# Exploring a nanobody interface with an A/B barrel protein

The target was a stress-response A/B barrel domain-containing protein from Emticicia.

Target sequence: MQHFQIKCVIFVSYYRILFGFKKMSQAQKKSLLRYLMPAMALGMFAFLMVAYGSAYTPPKAQKQRIVCFKFKQGTSAEAIKKHMADFQDLKRQMPEIAAYSAGETFGEDNSKAEYDVMHYLTFRTEAEVEKFRESTQYKAFEKANEANWDKVLVINSEIK

Starting nanobody, numbered sequentially along the chain: DVQLQESGGGSVQAGGSLTLSCTASGLTSNNYYFGWYRQAPGKERELIATINSEGVTNYKDSVQGRFIITRDNTGDNTKSTVTLQMNRLKPEDTAVYYCNTYDRDTRKDTWGQGTRVTVSS

Structure prediction before any mutation:
């Protein structure tokens, strides 16, 4: 009877030591913290990058500029191609230009368009439009191509 | 045949400075434009600084006065080094920075692989 009680007490104590509630909890807590610390750091970094990106948003491109050209009669296809390429090259030189597209015009109901080509630009501010218009790069484009122009149309507008 | 290698990226605290370098090789003329672009996470790549074949520079307003693009030829017309000095860095300058060159004769772009810049507050 006494030896059986001692064996149960020893077994219970051995079982408590073997499965040490605090040590298992502490070991699991440390292991969890080792994985959670890098994950929390990665999550914090990702949150900061998103919050930072949201807090620093450049102005939307709200200003539109359309430039249409009519070429002089007899202007070669090569000269028109050069004009289009030279205008497109401004995008690579001028960070002010937010977006650029261009193309040949087309008519309606058998009517010829009044202009031959259209360039579409967007800018973030009116100051950027002015910087573009007064730029050395745009003036060099004009000097290189203006001999072929019959007339030019410029429209500045704002996207609502 | 044009090859670009960027270097100089890294981490810096706000207000610090970094210098990016772009070494171009295989150039066939003097008629190349060079530019630095950057792309922040979730944003489109944007042009921030340019230098044309005559050395004329232009900057995006958000970097004007803080960033300086320079171009240096090493006496060999097949090579050029383009540098972006970035001063008074802000957290919003955090991005991958790309060197680009544009051959005006062939109308061909060449891009570097990019270098990461991180600016912590």
């Amino acid at each position: 009877m006494q030896h059986f009680q001692i064996k149960c007490v020893i077994f219970v104590s051995y079982y408590r030591i073997l499965f040490g509630f605090k040590k298992m909890s502490q070991a699991q807590k440390k292991s969890l913290l080792r994985y959670l610390m890098p994950a929390m750091a990665l999550g914090m970094f990702a949150f900061l990058m998103v919050a930072y990106g949201s807090a620093y948003t450049p102005p939307k491109a709200q200003k539109q500029r359309i430039v249409c050209f009519k070429f002089k009669q007899g202007t070669s296809a090569e000269a028109i191609k050069k004009h289009m390429a030279d205008f497109q090259d401004l995008k690579r030189q001028m960070p002010e230009i937010a977006a650029y597209s261009a193309g040949e015009t087309f008519g309606e109901d058998n009517s010829k368009a009044e202009y031959d080509v259209m360039h579409y630009l967007t800018f973030r501010t009116e100051a950027e439009v002015e910087k573009f218009r007064e730029s050395t790069q745009y003036k060099a484009f004009e000097k290189a191509n203006e001999a072929n122009w019959d007339k030019v149309l410029v429209i500045n507008s704002e996207i609502k | 045949d044009v090859q670009l290698q960027e270097s100089g990226g890294g981490s810096v605290q706000a207000g610090g400075s970094l210098t990016l370098s772009c070494t171009a090789s295989g150039l066939t003329s003097n008629n190349y434009y060079f530019g630095w672009y950057r792309q922040a996470p979730g944003k489109e790549r944007e042009l921030i600084a340019t230098i044309n074949s005559e050395g004329v520079t232009n900057y995006k307003d958000s970097v004007q006065g803080r960033f300086i693009i320079t171009r240096d030829n090493t006496g060999d017309n097949t090579k050029s080094t383009v540098t972006l000095q970035m001063n008074r860095l802000k957290p919003e300058d955090t991005a991958v920075y790309y060197c680009n060159t544009y051959d005006r004769d062939t109308r061909k772009d060449t891009w570097g692989q990019g270098t990461r810049v991180t600016v912590s507050s």

All structures and outcomes here are a model's predictions rather than measurements, and real binding may differ.

## Mutant 1: D109S

D109S lowered computed binding. Asp109, in the nanobody's CDR3 loop, had formed a salt bridge with target Arg92. With serine there was no reliable pose, probably because a short, neutral side chain could not replace that charge pair.

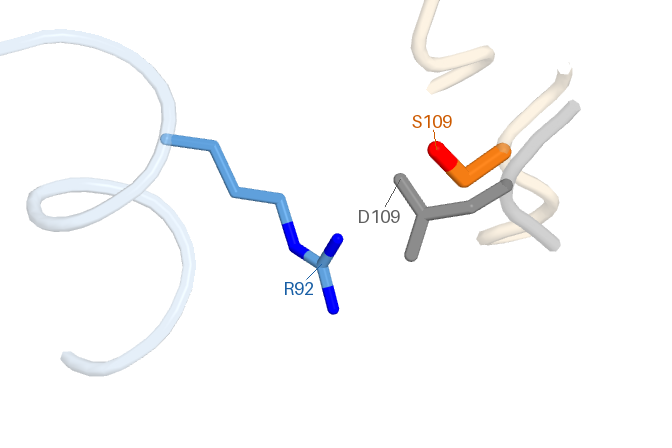
D109S beside target Arg92, with the old side chain in gray, the new one in orange and the target in blue. These views use one predicted model apiece and draw its polar contacts as dashes; some don't hold up in repeat predictions, and the text doesn't count them.

## Mutant 2: Y33M/R107K

With Y33M/R107K, computed binding went down. Tyr33 in CDR1 had rested against target Asp89 and Gln93, while CDR3's Arg107 touched target Ala85 and paired with Asp89. The mutant's placement was uncertain. Lysine kept the charge, so the loss may have come from giving up arginine's shape, tyrosine's ring or both.

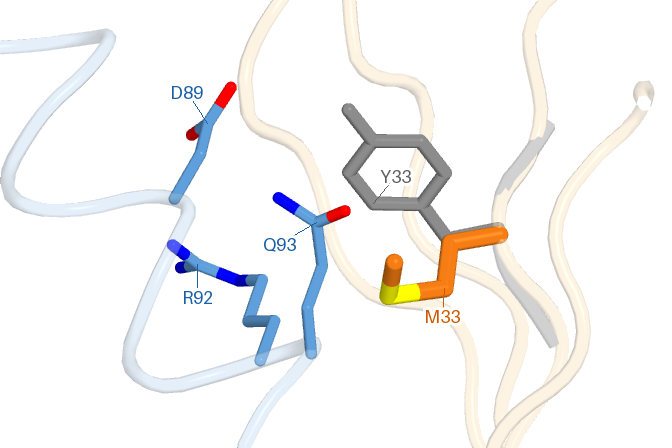
Y33M overlaid on the earlier pose, near target Asp89, Arg92 and Gln93.

## Mutant 3: Y102R/R107E

Y102R/R107E sent computed binding sharply down. CDR3's Tyr102 had hydrogen-bonded to target Asp89 and leaned on target Arg92. No dependable pose emerged, and repulsion was a plausible cause: the old arrangement would put the new arginine beside Arg92 and the new glutamate beside Asp89.

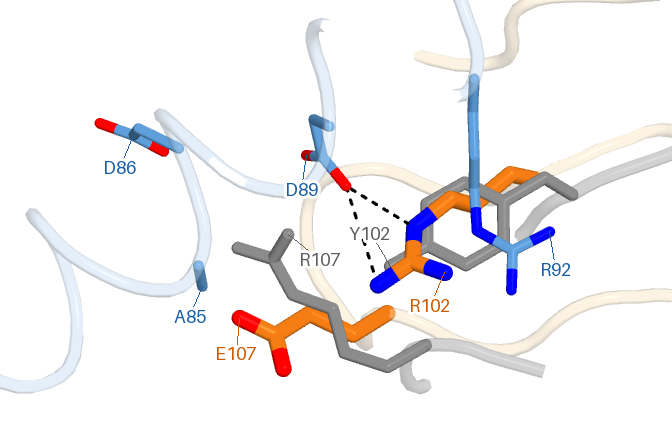
Y102R/R107E with target Ala85, Asp86, Asp89 and Arg92.

## Mutant 4: T50H/N58W

Computed binding went up with T50H/N58W, making this the best design so far. In CDR2, Thr50 and Asn58 had both hydrogen-bonded to the backbone of target Gln93. Those bonds disappeared, but His50 still lay against Gln93. Trp58 retained asparagine's contact with target Pro95 and hydrogen bond to Glu96, and also reached Met94.

The pose shifted, bringing nanobody Val56 against target Thr136 and Gln137, while the backbone of nanobody Thr57 bonded to Gln137. Nanobody Tyr59 lost its backbone bond to target Lys131, and nanobody Lys60 and Asp61 moved clear of like charges on target Arg124 and Glu128. Tryptophan's broad ring may have suited the nonpolar Met94 and Pro95, though neither substitution was tested alone.

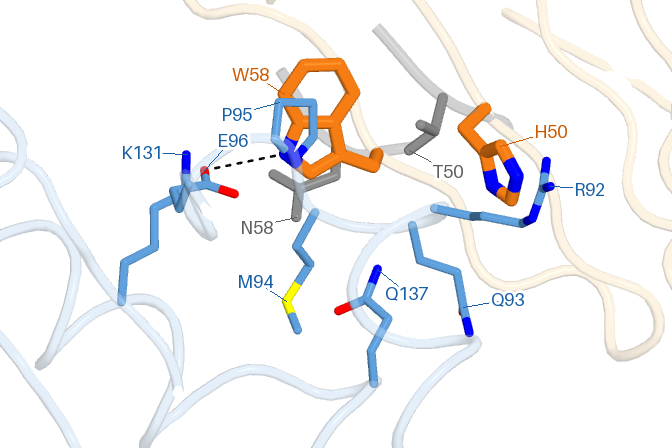
T50H/N58W with target residues including Gln93, Met94, Pro95 and Glu96.

## Mutant 5: Y33R

Y33R caused a large drop in computed binding. Nanobody Tyr33 had covered target Asp89 and Gln93, by now also hydrogen-bonding to the latter. Arginine left the pose unresolved despite the nearby acid, suggesting that a flat ring mattered more here than added charge.

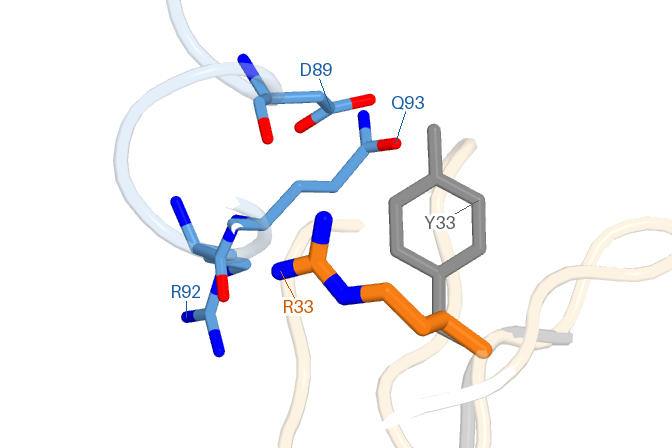
Y33R superimposed on the earlier pose, with target Asp89, Arg92 and Gln93.

## Mutant 6: Y102F

Y102F raised computed binding and was carried forward. Removing the hydroxyl sacrificed the hydrogen bond to target Asp89, but the ring stayed against target Arg92. Nanobody Arg107 also lost a hydrogen bond to target Gln88. The ring appeared to be the useful part of tyrosine, although these contacts did not explain the gain.

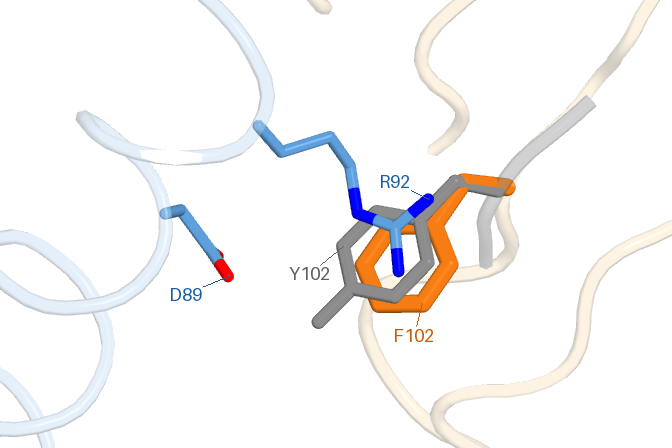
Y102F beside target Asp89 and Arg92.

## Mutant 7: R104L

Computed binding fell steeply with R104L. Arg104 in CDR3 had made salt bridges to target Asp86 and Asp89. Leucine gave no convincing pose, probably because a hydrocarbon side chain offered these acids neither charge nor hydrogen bonds.

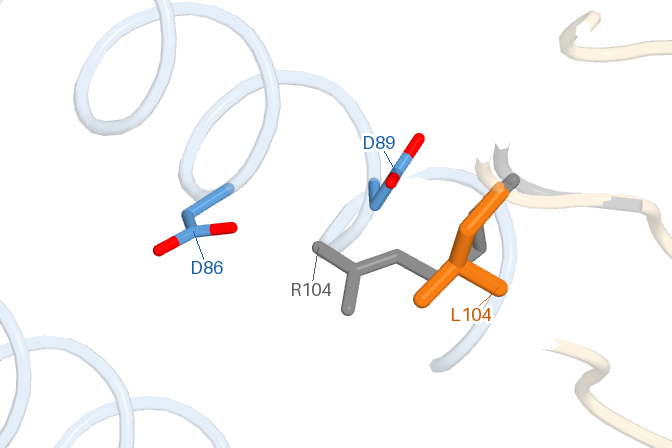
R104L laid over the earlier pose, beside target Asp86 and Asp89.

## Mutant 8: H50T/F102K

H50T/F102K brought computed binding far down. Nanobody His50 had touched target Gln93, and nanobody Phe102 had lain against target Arg92. The model could not place this mutant reliably. Lysine may have repelled Arg92, but restoring threonine could also have contributed.

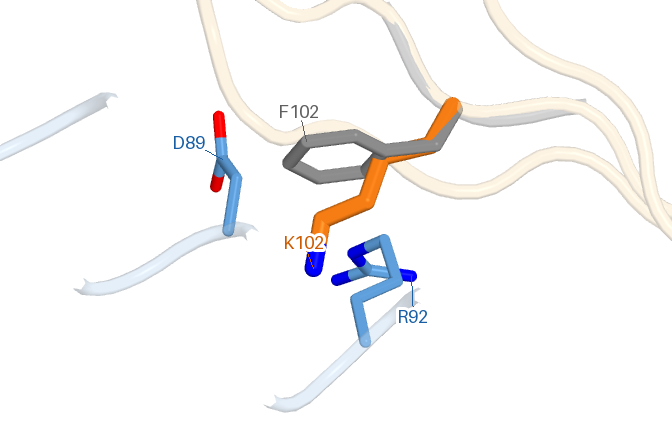
F102K on the earlier pose, near target Asp89 and Arg92.

## Mutant 9: D109I

After D109I, computed binding dropped heavily. Nanobody Asp109 had still been paired with target Arg92, and isoleucine left the docking uncertain. Together with the serine result, this suggested that the position needed its negative charge.

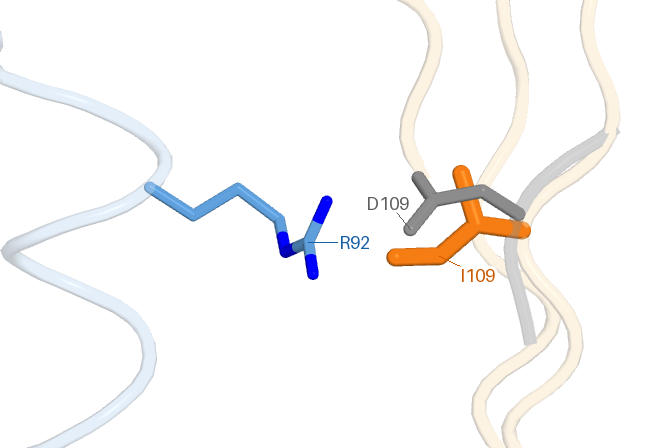
D109I overlaid on the earlier pose beside target Arg92.

## Mutant 10: N52P

N52P cut computed binding sharply. CDR2's Asn52 had nestled against target Gln93 and hydrogen-bonded to it. Proline produced no trustworthy pose, perhaps because it removed the polar amide or constrained the loop's backbone.

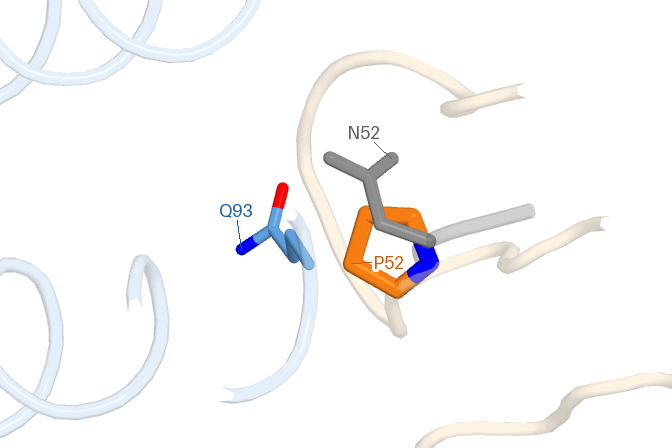
N52P next to target Gln93.

## Mutant 11: H50D/R104F

Computed binding plunged with H50D/R104F. The substitutions replaced the histidine against target Gln93 and the arginine bridging target Asp86 and Asp89, leaving no clear pose. Losing the positive charge may have been enough, as with R104L, though the two effects were not separated.

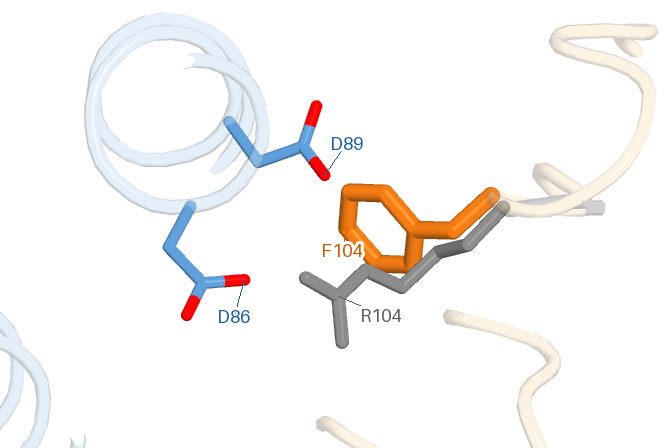
R104F placed on the earlier pose, with target Asp86 and Asp89.

## Mutant 12: F102Y/D109Q

F102Y/D109Q took computed binding down a long way. The restored tyrosine still lay on target Arg92, while glutamine touched that arginine and replaced the salt bridge with a hydrogen bond. Nanobody Tyr33 switched its hydrogen bond from target Gln93 to Asp89. A neutral amide seemed a poor substitute for the acid, although undoing Y102F probably cost something too.

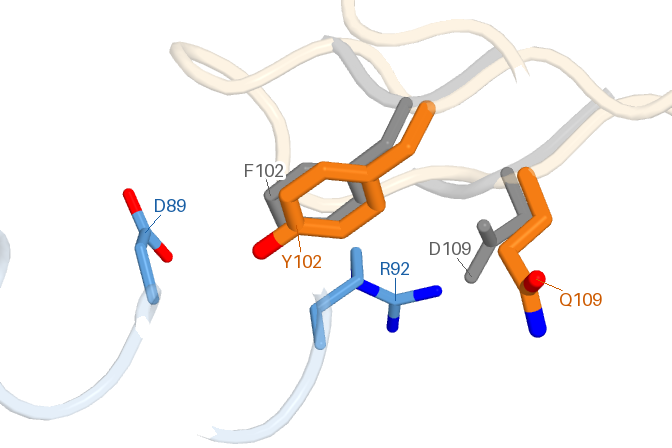
F102Y/D109Q near target Asp89 and Arg92.

## Mutant 13: N52L/T57D

A steep fall in computed binding followed N52L/T57D. Nanobody Asn52 had bonded to target Gln93, and nanobody Thr57 to target Gln137. The new pose was unreliable. Threonine's bond used its backbone, which aspartate could in principle also offer, so the missing asparagine amide was the more obvious suspect, though an unproven one.

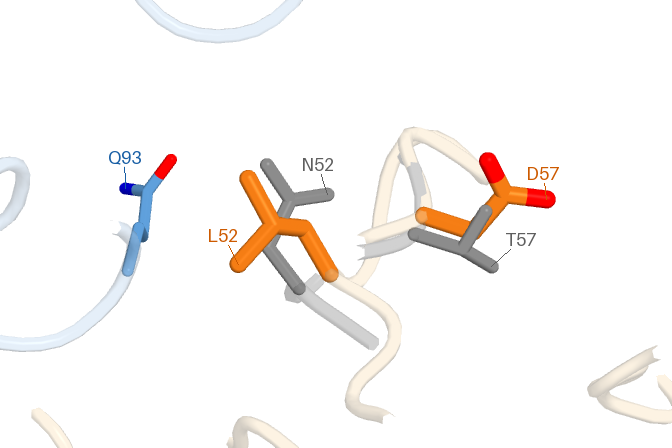
N52L/T57D with target Gln93.

## Mutant 14: F102E/D109I

F102E/D109I greatly reduced computed binding. Nanobody Glu102 replaced the ring's contact with target Arg92 by a salt bridge, while Ile109 found no lasting partner.

In the shifted pose, nanobody Asn100 bonded to Arg92, and nanobody Arg107 gained contacts with target Ala85 and Gln88. However, nanobody Tyr33 lost its packing against target Gln93, Asn52 lost its bond to the same residue, and framework Leu47 left target Pro95. Relocating the acid apparently preserved a charge pair at the expense of the surrounding fit.

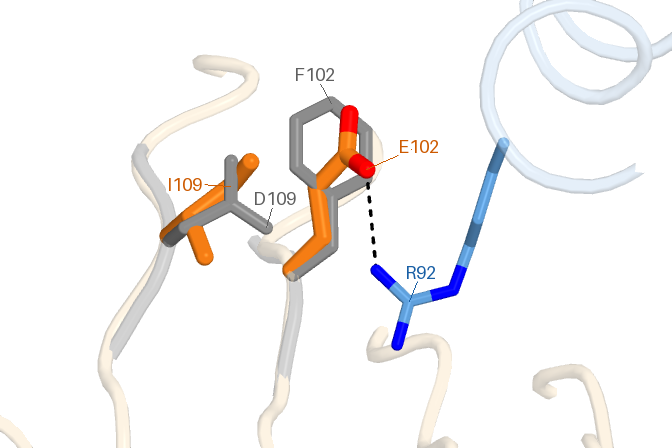
F102E/D109I beside target Arg92, with the old nanobody laid onto the new pose.

## Mutant 15: Y33K/R104N

With Y33K/R104N, computed binding went far down. The nanobody lost both its ring against target Asp89, Arg92 and Gln93 and its arginine between target Asp86 and Asp89, and no credible pose remained. Earlier single substitutions suggested that either loss could hurt.

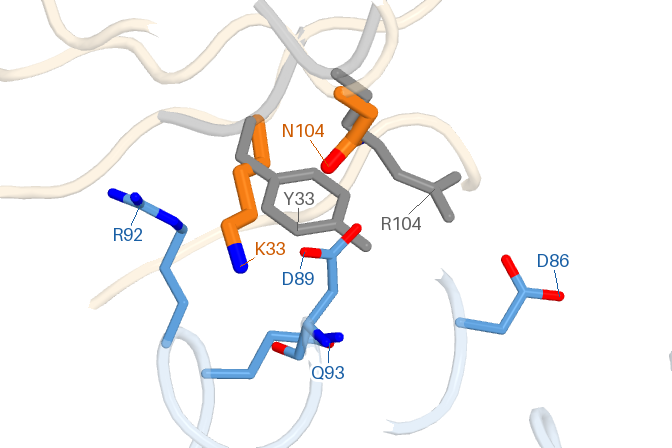
Y33K/R104N on the earlier pose, with target Asp86, Asp89, Arg92 and Gln93.

## Mutant 16: V56I/K108T

V56I/K108T moved computed binding up and became the best design so far. Nanobody Ile56 rested on target Thr136 and Gln137, as valine had. Neither lysine nor threonine at CDR3 position 108 touched the target consistently. The larger isoleucine may have fitted more snugly, but the unchanged partners left the cause open.

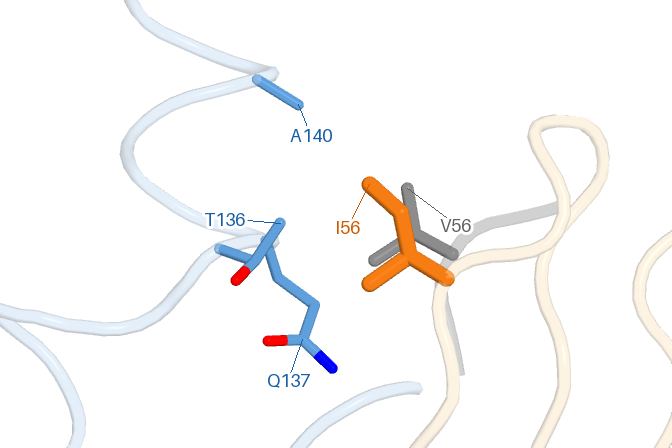
V56I near target Thr136, Gln137 and Ala140.

## Mutant 17: E54D/I56V

Computed binding declined with E54D/I56V. CDR2's Glu54 had only grazed target Ala140, and the shorter aspartate made no persistent contact. Valine still met target Thr136 and Gln137. The result fitted a preference for isoleucine, although shortening the acid might also have mattered.

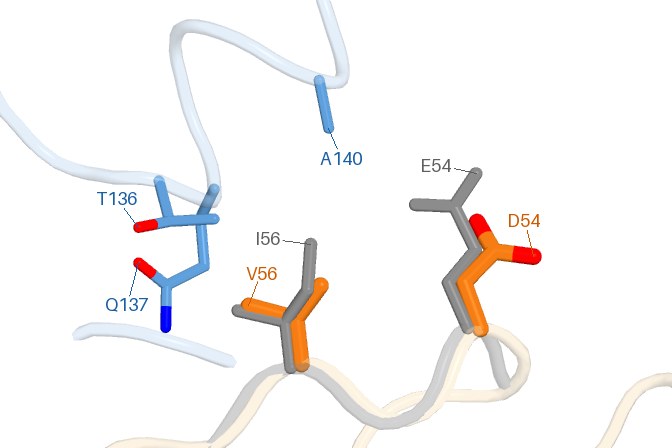
E54D/I56V with target Thr136, Gln137 and Ala140.

## Mutant 18: N52L/R104T

N52L/R104T drove computed binding down sharply. Gone were the amide that bonded to target Gln93 and the charge that paired with target Asp86 and Asp89, and the placement became doubtful. Both losses probably contributed, given the earlier single substitutions at these positions.

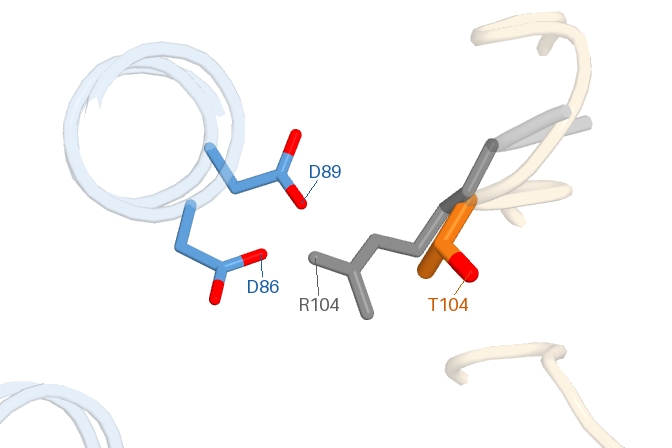
R104T beside target Asp86 and Asp89.

## What this target wants from a binder

The best design overall was mutant 16, carrying T50H/V56I/N58W/Y102F/K108T. Its computed binding was far above that of the starting nanobody, and its interface was predicted with confidence.

Final sequence: DVQLQESGGGSVQAGGSLTLSCTASGLTSNNYYFGWYRQAPGKERELIAHINSEGITWYKDSVQGRFIITRDNTGDNTKSTVTLQMNRLKPEDTAVYYCNTFDRDTRTDTWGQGTRVTVSS

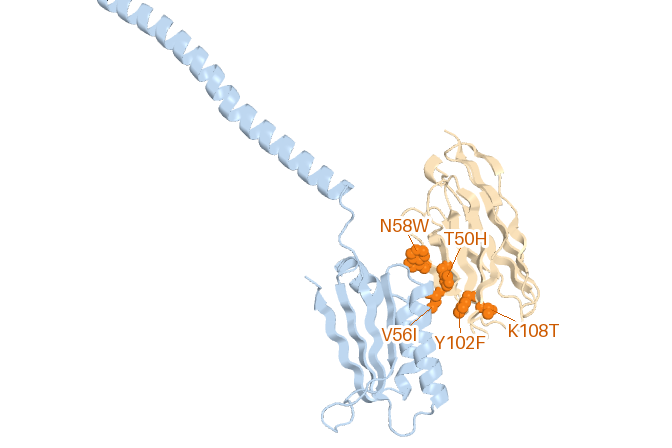
The final complex, with the target in pale blue, the nanobody in pale orange and the substituted side chains as orange spheres.

In CDR3, the predictions favored complementary charges: Arg104 facing target Asp86 and Asp89, Arg107 facing Asp89, and Asp109 facing target Arg92. Beside these pairs they favored aromatic rings, with nanobody Phe102 on Arg92 and nanobody Tyr33 across target Asp89, Arg92 and Gln93.

In CDR2, they favored the hydrogen-bonding amide of Asn52 and the ring of His50 at target Gln93, a broad Trp58 over target Met94, Pro95 and Glu96, and a nonpolar Ile56 against target Thr136 and Gln137. Support for His50, Ile56 and Trp58 came only from paired substitutions. Nanobody Leu47, the Thr57 backbone and Asp61 completed the interface, meeting target Pro95, Gln137 and Lys131 respectively.

The predictions argued against neutralizing nanobody positions 104 or 109, putting charges in place of the rings at 33 or 102, and replacing Asn52 with a nonpolar residue. A new salt bridge did not rescue computed binding when the neighboring fit was lost.